Biochemist: The target is the insertion element IS150 protein InsJ-like helix-turn-helix domain-containing protein from Lachnospiraceae.

Target sequence: MSRKSKIDAVKKVEIVEQYLNGELSQKGAAKMCGVNKRSVQDWIRIYKTDGPESLLSPKTNKRYSKELKLQAVHAYLSGEGSLDEICVKFGIRQHSQLSSWIKAYNEGKN

Starting antibody Fv, numbered sequentially along each chain: VH: QVQLQESGPGLVKPSQTLSLTCSFSGFSFSTNSLGVGWIRQPSGKGLEWLAHILLFDGTFYNPSLKSRLTISKDTSKNQVSLKITSVTAADTAVYFCAHDGDPPNVFDYWGQGTLVTVSS VL: DIQMTQSTSSLSASVGDRVTITCRASQSIDDELNWYQQKPGKAVKLLIYYTDNLQSGVPSRFSGSGSGTDYTLTISSLQQEDFATYFCQQALGMRFTFGQGTKLEIK

Co-folded model of the target and the binder:
């Protein structure tokens, strides 16, 4: 299976929807797209969590409100959980995003 | 840890609507994805999947029951609800909610179930 | 819809036995099969996902295998706490179906 195969974002959405309709297996999708099965599982997870738009451009389409950011920072600083646990609770995709928000909050004191 | 708990009426009369609620424990949620399914089990029988809702709002229903089912969610309360219209004695069962997490399409956490009896 | 069949509804065994429970799908499900354990008064517990992946916290005496339409759950040395009902579940798409269950009883 070629590691060079790249699937555009629209095709990823089509694949996930075929899977969810029972028309395509995870292994079948992986073979069709030239990717490993874990990549297909990641696409399914993103779709189930944040919908097709976030799969199209997950880095640029996920927007966090200022209130959500502050709530997440305050939850972490209050000891309500680890960075990973807070990310899960607030739907934050990347650990580094929360880390950067905490850093900005501490530096700005606002 | 993710924990789920079902609540329901216990007893429902035939032809009425059965309403069920699944409540999650807050911060103990352990995955980046959230889907909740409803599964039922009549006494001494197997498991039957009823409906599923994704955090994104996608809904899926067992085709044999689809006309009678409505699943919805209230994410601010960490709750998912299921309604079953026009109930009969065949709807008497233990009702479970279960989490669909990562990896996908795996019910990794289940509630303990709530018994609903349909009786006149 | 994909029908899941567990041909054995009840199985008797003793502590220490090797036990195998089988599950057949009405069509190929490409390893998208999960196994669950149910005990009275307790929440249903995931054991195995995607045929052979052991869920965190599940004892290593549990294992799964199979392909295509035919799948098995194996308990290598049965313990007292393993007497329960076991269900398979196909996960191909969002129309989940379960086997009828296999009740594992003390001989």
């Amino acid at each position: 299976m070629s590691r060079k195969s790249k699937i555009d974002a629209v095709k990823k959405v089509e694949i996930v929807e075929q899977y969810l309709n029972g028309e395509l297996s995870q292994k079948g999708a992986a073979k069709m797209c030239g990717v490993n099965k874990r990549s297909v599982q990641d696409w399914i997870r993103i779709y189930k969590t944040d919908g097709p738009e976030s799969l199209l451009s997950p880095k640029t389409n996920k927007r966090y409100s200022k209130e959500l950011k502050l709530q997440a920072v305050h939850a972490y600083l209050s000891g309500e959980g680890s960075l990973d646990e807070i990310c899960v609770k607030f739907g934050i995709r990347q650990h580094s995003q929360l880390s950067s928000w905490i850093k900005a909050y501490n530096e700005g004191k606002n | 840890q993710v924990q789920l708990q079902e609540s329901g009426p216990g007893l429902v009369k035939p032809s009425q609507t059965l309403s069920l609620t699944c409540s999650f424990s807050g911060f103990s949620f352990s995955t980046n994805s959230l889907g909740v399914g409803w599964i039922r089990q009549p006494s001494g029988k197997g498991l039957e999947w009823l409906a599923h809702i994704l955090l994104f709002d996608g809904t899926f229903y067992n085709p044999s029951l689809k006309s009678r089912l409505t699943i919805s969610k209230d994410t601010s309360k960490n709750q998912v609800s299921l309604k079953i219209t026009s109930v009969t004695a065949a709807d008497t069962a233990v009702y479970f909610c279960a989490h669909d997490g990562d990896p996908p399409n795996v019910f990794d956490y289940w509630g303990q179930g709530t018994l609903v009896t349909v009786s006149s | 819809d994909i029908q899941m069949t567990q041909s054995t509804s009840s199985l008797s065994a003793s502590v220490g036995d090797r036990v195998t429970i089988t599950c057949r799908a009405s069509q190929s499900i490409d390893d998208e099969l999960n196994w669950y354990q149910q005990k009275p008064g307790k929440a249903v517990k995931l054991l195995i996902y995607y045929t052979d992946n052991l869920q965190s916290g599940v004892p290593s005496r549990f294992s799964g295998s199979g392909s295509g339409t035919d799948y098995t759950l194996t308990i290598s040395s049965l313990q007292q706490e393993d007497f329960a009902t076991y269900f398979c579940q196909q996960a191909l798409g969002m129309r989940f179906t379960f086997g009828q269950g296999t009740k594992l009883e003390i001989k």

Structural biologist: None of these binders has been made or assayed, so every structure and binding effect is a prediction.

Biochemist: What happens with the first edit, VH N32E?

Structural biologist: This CDR-H1 asparagine has no lasting contact with the target. Predicted binding stays about the same, and the starting design remains the incumbent. Glutamate finds no partner either, although VH F56 trades its backbone hydrogen bond to target K48 for packing against that residue.

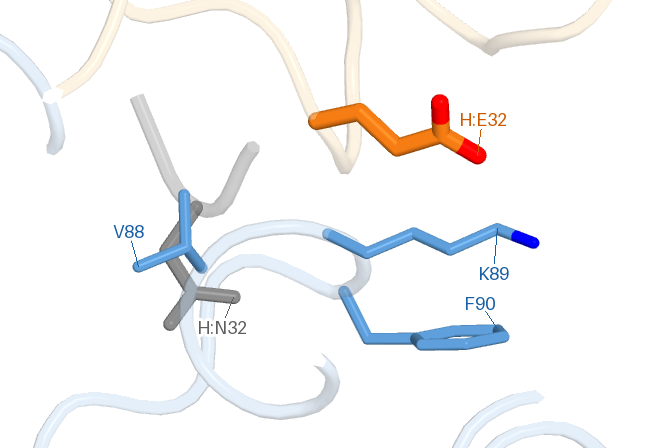
VH N32E near target V88, K89 and F90, with the old binder overlaid on the new pose, the old side chain gray, the new one orange and target residues blue. These views use one predicted model apiece and draw its polar contacts as dashes; some don't hold up in repeat predictions, and the text doesn't count them.

Biochemist: And VL A91T, in CDR-L3?

Structural biologist: The alanine's backbone hydrogen-bonds to target Y19. There is little change in predicted binding, so alanine stays. The pose shifts and threonine only grazes Y19, which suggests that this hydrogen bond is dispensable.

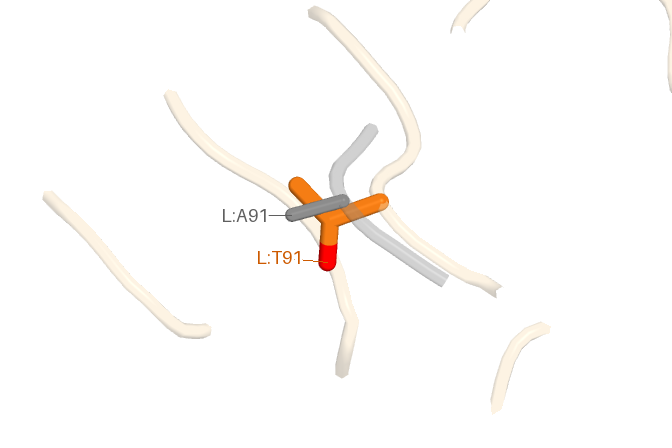
VL A91T, with no target residue close enough to draw.

Biochemist: What about lengthening an acid in CDR-H3 with VH D102E?

Structural biologist: The aspartate forms a salt bridge with target R38 and rests against R45. Predicted binding is similar, and the edit is not kept. In a shifted pose, glutamate pairs with R45, while VH L55 gains a backbone hydrogen bond to target K48. One salt bridge probably just substitutes for another.

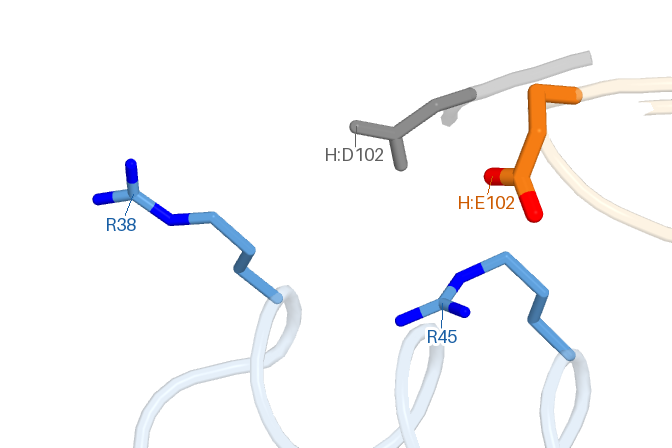
VH D102E with target R38 and R45.

Biochemist: How does VL G93R fare?

Structural biologist: This CDR-L3 glycine lightly brushes target Y19, L20 and G22. Predicted binding is weaker, so the incumbent stands. The design has no reliable pose from which to read new contacts. Arginine may simply be too large for a spot so near the target.

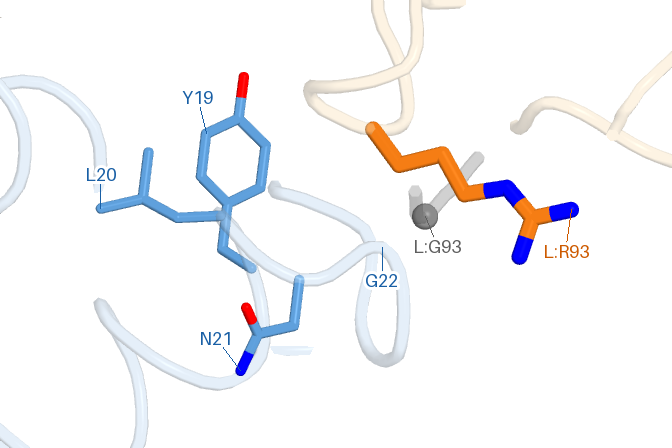
VL G93R with target Y19, L20, N21 and G22.

Biochemist: What does adding a hydroxyl through VH F27Y do?

Structural biologist: The phenylalanine, in CDR-H1, lies against target E80 and G81. Predicted binding is stronger, and this design becomes the incumbent. Tyrosine makes only glancing contact with target E80 and K89, so the contacts don't explain the gain.

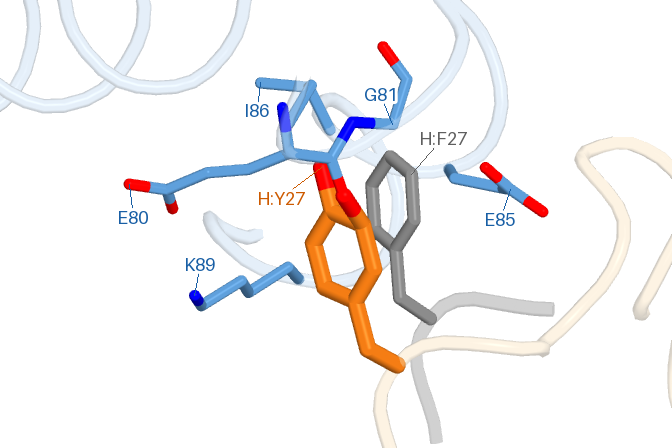
VH F27Y with target E80, G81, E85, I86 and K89.

Biochemist: On that background, what about VH D100E?

Structural biologist: This CDR-H3 aspartate forms a salt bridge with target K48. The edit makes predicted binding much stronger, and it joins VH F27Y in the incumbent. Glutamate keeps the salt bridge and also packs against the lysine. Its extra methylene probably lets it reach this helical residue more comfortably while covering some of the lysine's hydrocarbon stem.

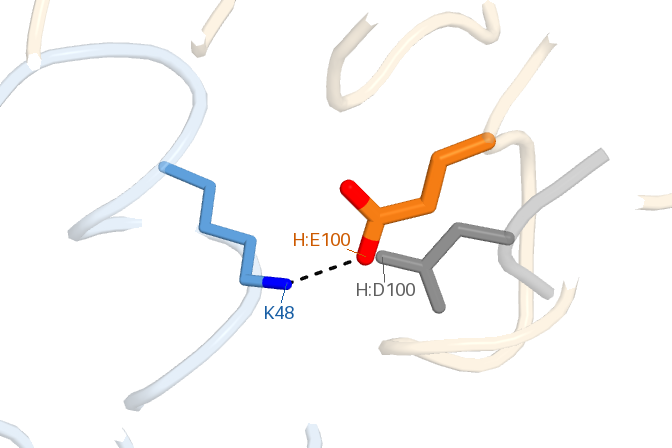
VH D100E with target K48.

Biochemist: And VL T51A, in CDR-L2?

Structural biologist: The threonine makes no persistent target contact. Predicted binding hardly moves, and the incumbent is unchanged. Alanine doesn't engage the target either, so the interface likely has little to lose here.

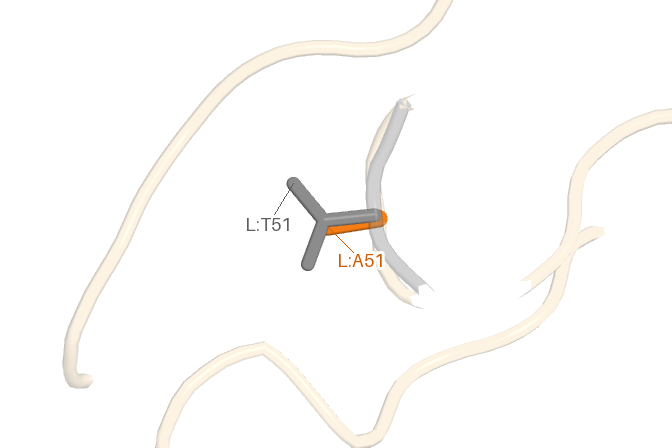
VL T51A, with no target residue near enough to show.

Biochemist: What comes of VH V36A?

Structural biologist: This CDR-H1 valine also lacks a stable target contact. The design is about level with the incumbent in predicted binding and is set aside. Alanine gains no contact, and the smaller side chain appears to be tolerated.

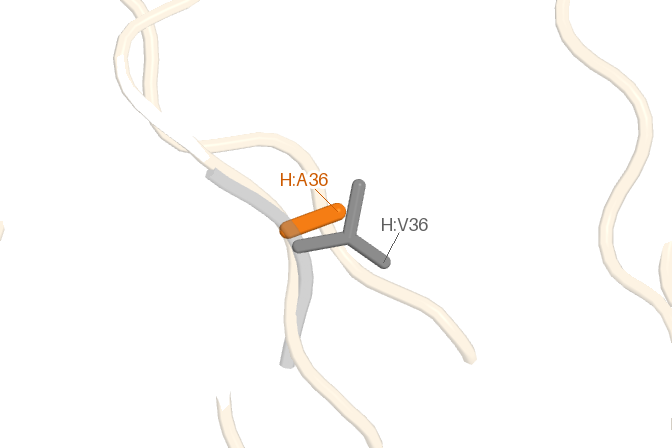
VH V36A, with no target residue within drawing distance.

Biochemist: Suppose VH T31V and VH D102E come together?

Structural biologist: In the incumbent, VH T31 in CDR-H1 skims target V88, and VH D102 now pairs with target R45. Predicted binding is essentially unchanged, so neither edit carries forward. Valine settles against target L68 and F90, while glutamate keeps the R45 salt bridge and adds a backbone hydrogen bond to it. These contacts look favorable and don't account for the flat result.

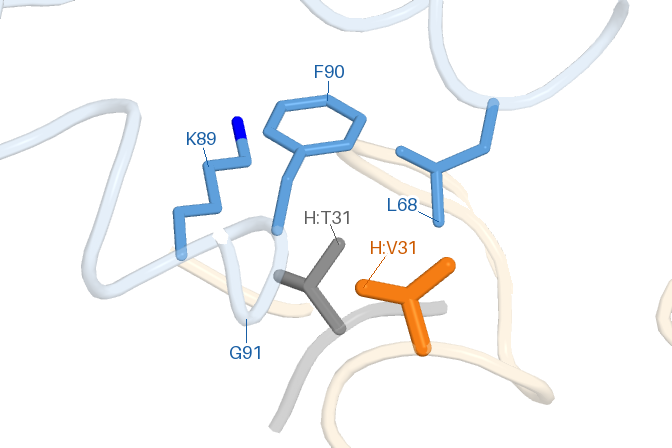
VH T31V with target L68, K89, F90 and G91, the old binder overlaid on the new pose.

Biochemist: How about VH L54A with VH N105S?

Structural biologist: The CDR-H2 leucine leans on target K48. The CDR-H3 asparagine hydrogen-bonds to target Y19 and K48 and packs against Y19. Predicted binding is much weaker, and both edits are dropped. Alanine still touches K48, but serine retains only the Y19 hydrogen bond. VL D30 and D31 lose contacts with target K27, and VL Y50 loses its packing against target Q26, although VH F56 and VL A91 gain contacts. Serine may be too short to link Y19 and K48, but this design can't separate the two edits.

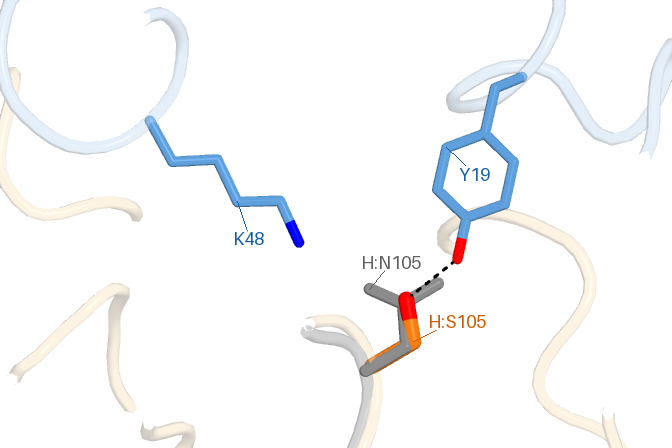
VH N105S with target Y19 and K48, the old binder overlaid on the new pose.

Biochemist: What happens with VL E32S?

Structural biologist: This CDR-L1 glutamate lies along target S25 and Q26 and hydrogen-bonds to the Q26 backbone. Predicted binding becomes far weaker, so glutamate stays. Serine scarcely reaches S25, and VL D31 stops packing against target K27. The long acid probably suits this junction of loop and helix, where backbone NH groups are often free to donate hydrogen bonds.

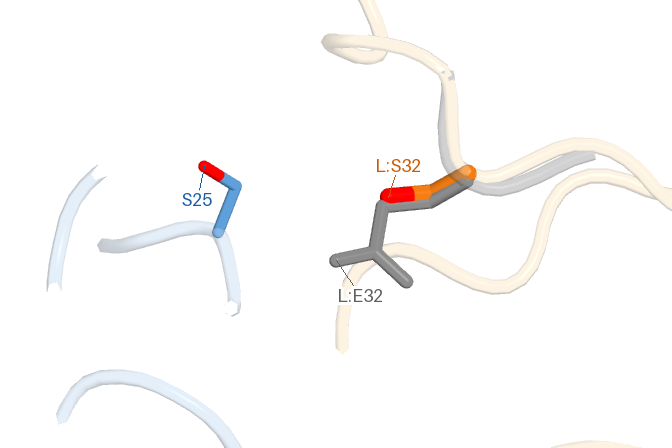
VL E32S with target S25, the old binder overlaid on the new pose.

Biochemist: And restoring phenylalanine with VH Y27F?

Structural biologist: In the current incumbent, the tyrosine has no consistent target contact. Reverting leaves predicted binding about the same, and tyrosine is retained. Phenylalanine is equally unengaged, so the earlier benefit may depend on the surrounding sequence or pose.

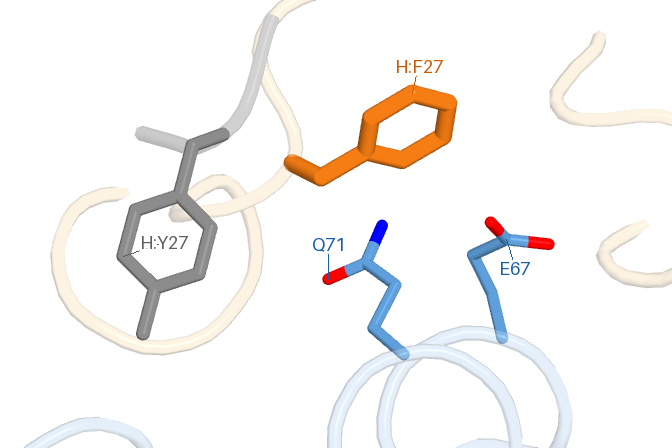
VH Y27F with target E67 and Q71, the old binder overlaid on the new pose.

Biochemist: What does VH N105V do?

Structural biologist: The asparagine links target Y19 and K48 by hydrogen bonds and sits against Y19. With valine, predicted binding is weaker, and the incumbent holds. The packing against Y19 survives, but the hydrogen bonds go, suggesting that the polar amide matters beyond the space it fills.

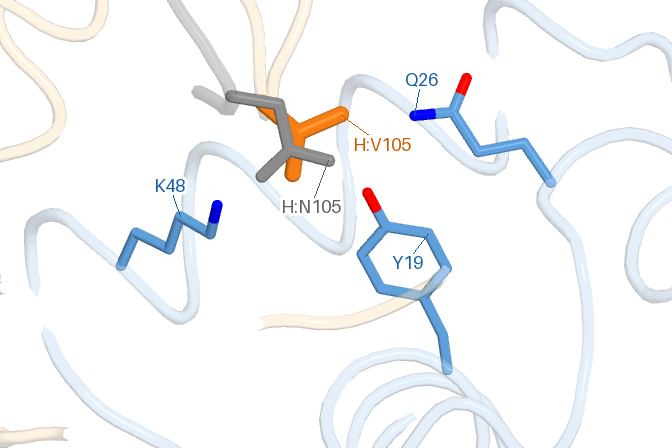
VH N105V with target Y19, Q26 and K48.

Biochemist: And an aromatic there, VH N105Y?

Structural biologist: It replaces the same link between target Y19 and K48. Predicted binding is much weaker, so asparagine stays. Tyrosine rests against target I44 and K48, and VH F56 adds packing against target Y47 and K48. That apparently cannot make up for losing the hydrogen bonds and the Y19 contact.

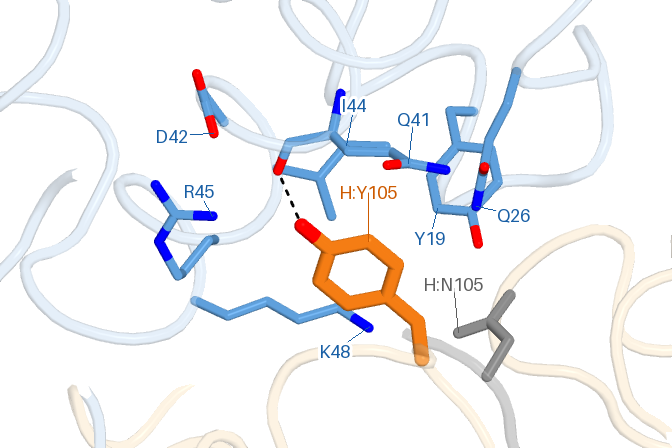
VH N105Y with target residues including Y19, I44 and K48.

Biochemist: How does VL G93I turn out?

Structural biologist: Here the glycine just grazes target Y19 through G22. Far weaker predicted binding rules the edit out. Isoleucine presses against G22 and the pose shifts, costing VH N105, VL D30 and VL D31 their packing against target Y19, S25 and K27, respectively. As with arginine, bulk may prevent a close approach, or the loop may need glycine's backbone freedom.

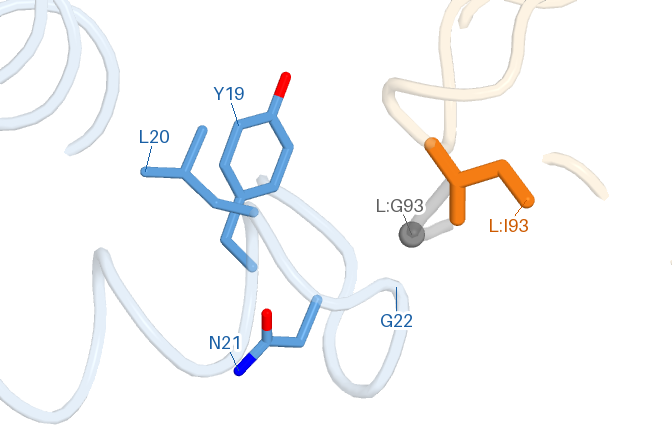
VL G93I with target Y19, L20, N21 and G22.

Biochemist: What about VH D102Q together with VH P103N?

Structural biologist: The aspartate forms a salt bridge with target R45, while its CDR-H3 neighbor proline has no regular target contact. Predicted binding is stronger, and both edits enter the incumbent. Glutamine makes a backbone hydrogen bond to R45 and packs against target V88, and asparagine lightly touches R45. The gain could come from glutamine's contacts, from freeing the loop of a proline, or both, since neither edit appears alone.

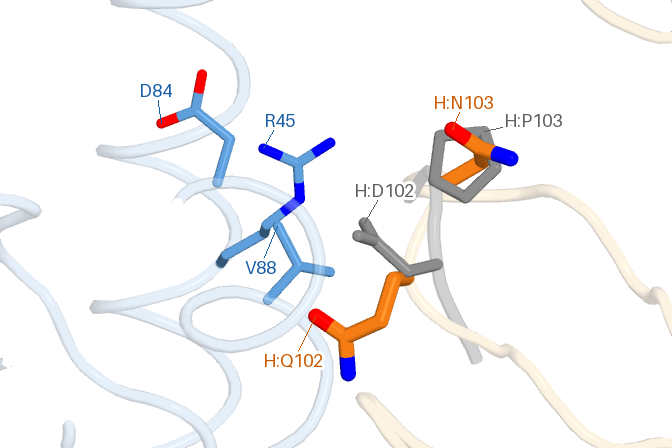
VH D102Q and VH P103N with target R45, D84 and V88.

Biochemist: Which design is best overall?

Structural biologist: That one, carrying VH F27Y, D100E, D102Q and P103N, with VL unchanged. Its predicted binding is much stronger than the starting design's, and its interface is modelled with confidence.

Final sequence: VH: QVQLQESGPGLVKPSQTLSLTCSFSGYSFSTNSLGVGWIRQPSGKGLEWLAHILLFDGTFYNPSLKSRLTISKDTSKNQVSLKITSVTAADTAVYFCAHEGQNPNVFDYWGQGTLVTVSS VL: DIQMTQSTSSLSASVGDRVTITCRASQSIDDELNWYQQKPGKAVKLLIYYTDNLQSGVPSRFSGSGSGTDYTLTISSLQQEDFATYFCQQALGMRFTFGQGTKLEIK

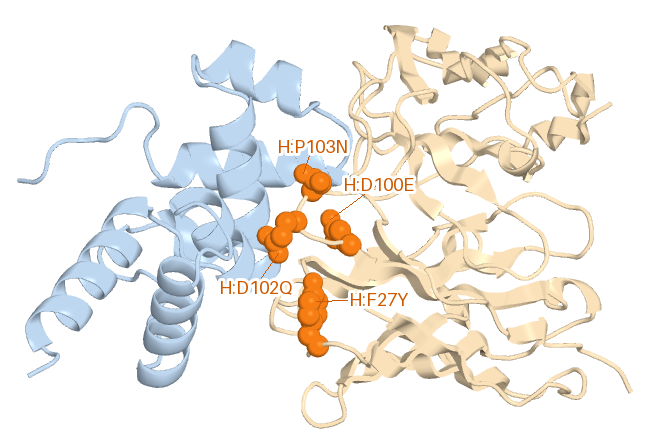
The whole final complex, with the target pale blue, the binder pale orange and side chains that differ from the start as orange spheres.

Biochemist: So what does this target want from a binder?

Structural biologist: The predictions favor surrounding target K48. That means glutamate rather than aspartate at VH 100, and asparagine at VH 105 to link K48 with target Y19. VH L34 and L54 pack against the lysine, while VH L55 and F56 hydrogen-bond to its backbone and cover the adjoining residues. Near target R45, the neutral pair VH Q102 and N103 is favored, so a salt bridge there seems optional.

Along target S25 to K27, the predictions favor a long acid at VL 32, supported in the model by the acids VL D30 and D31 and by VL Y50. They also favor glycine at VL 93, between VL L92 and M94, which contact the target around L20 and G22.

They argue against bulk at VL 93, serine at VL 32, and valine or tyrosine at VH 105. Extra contacts alone don't ensure stronger predicted binding, especially when they displace well-placed hydrogen bonds.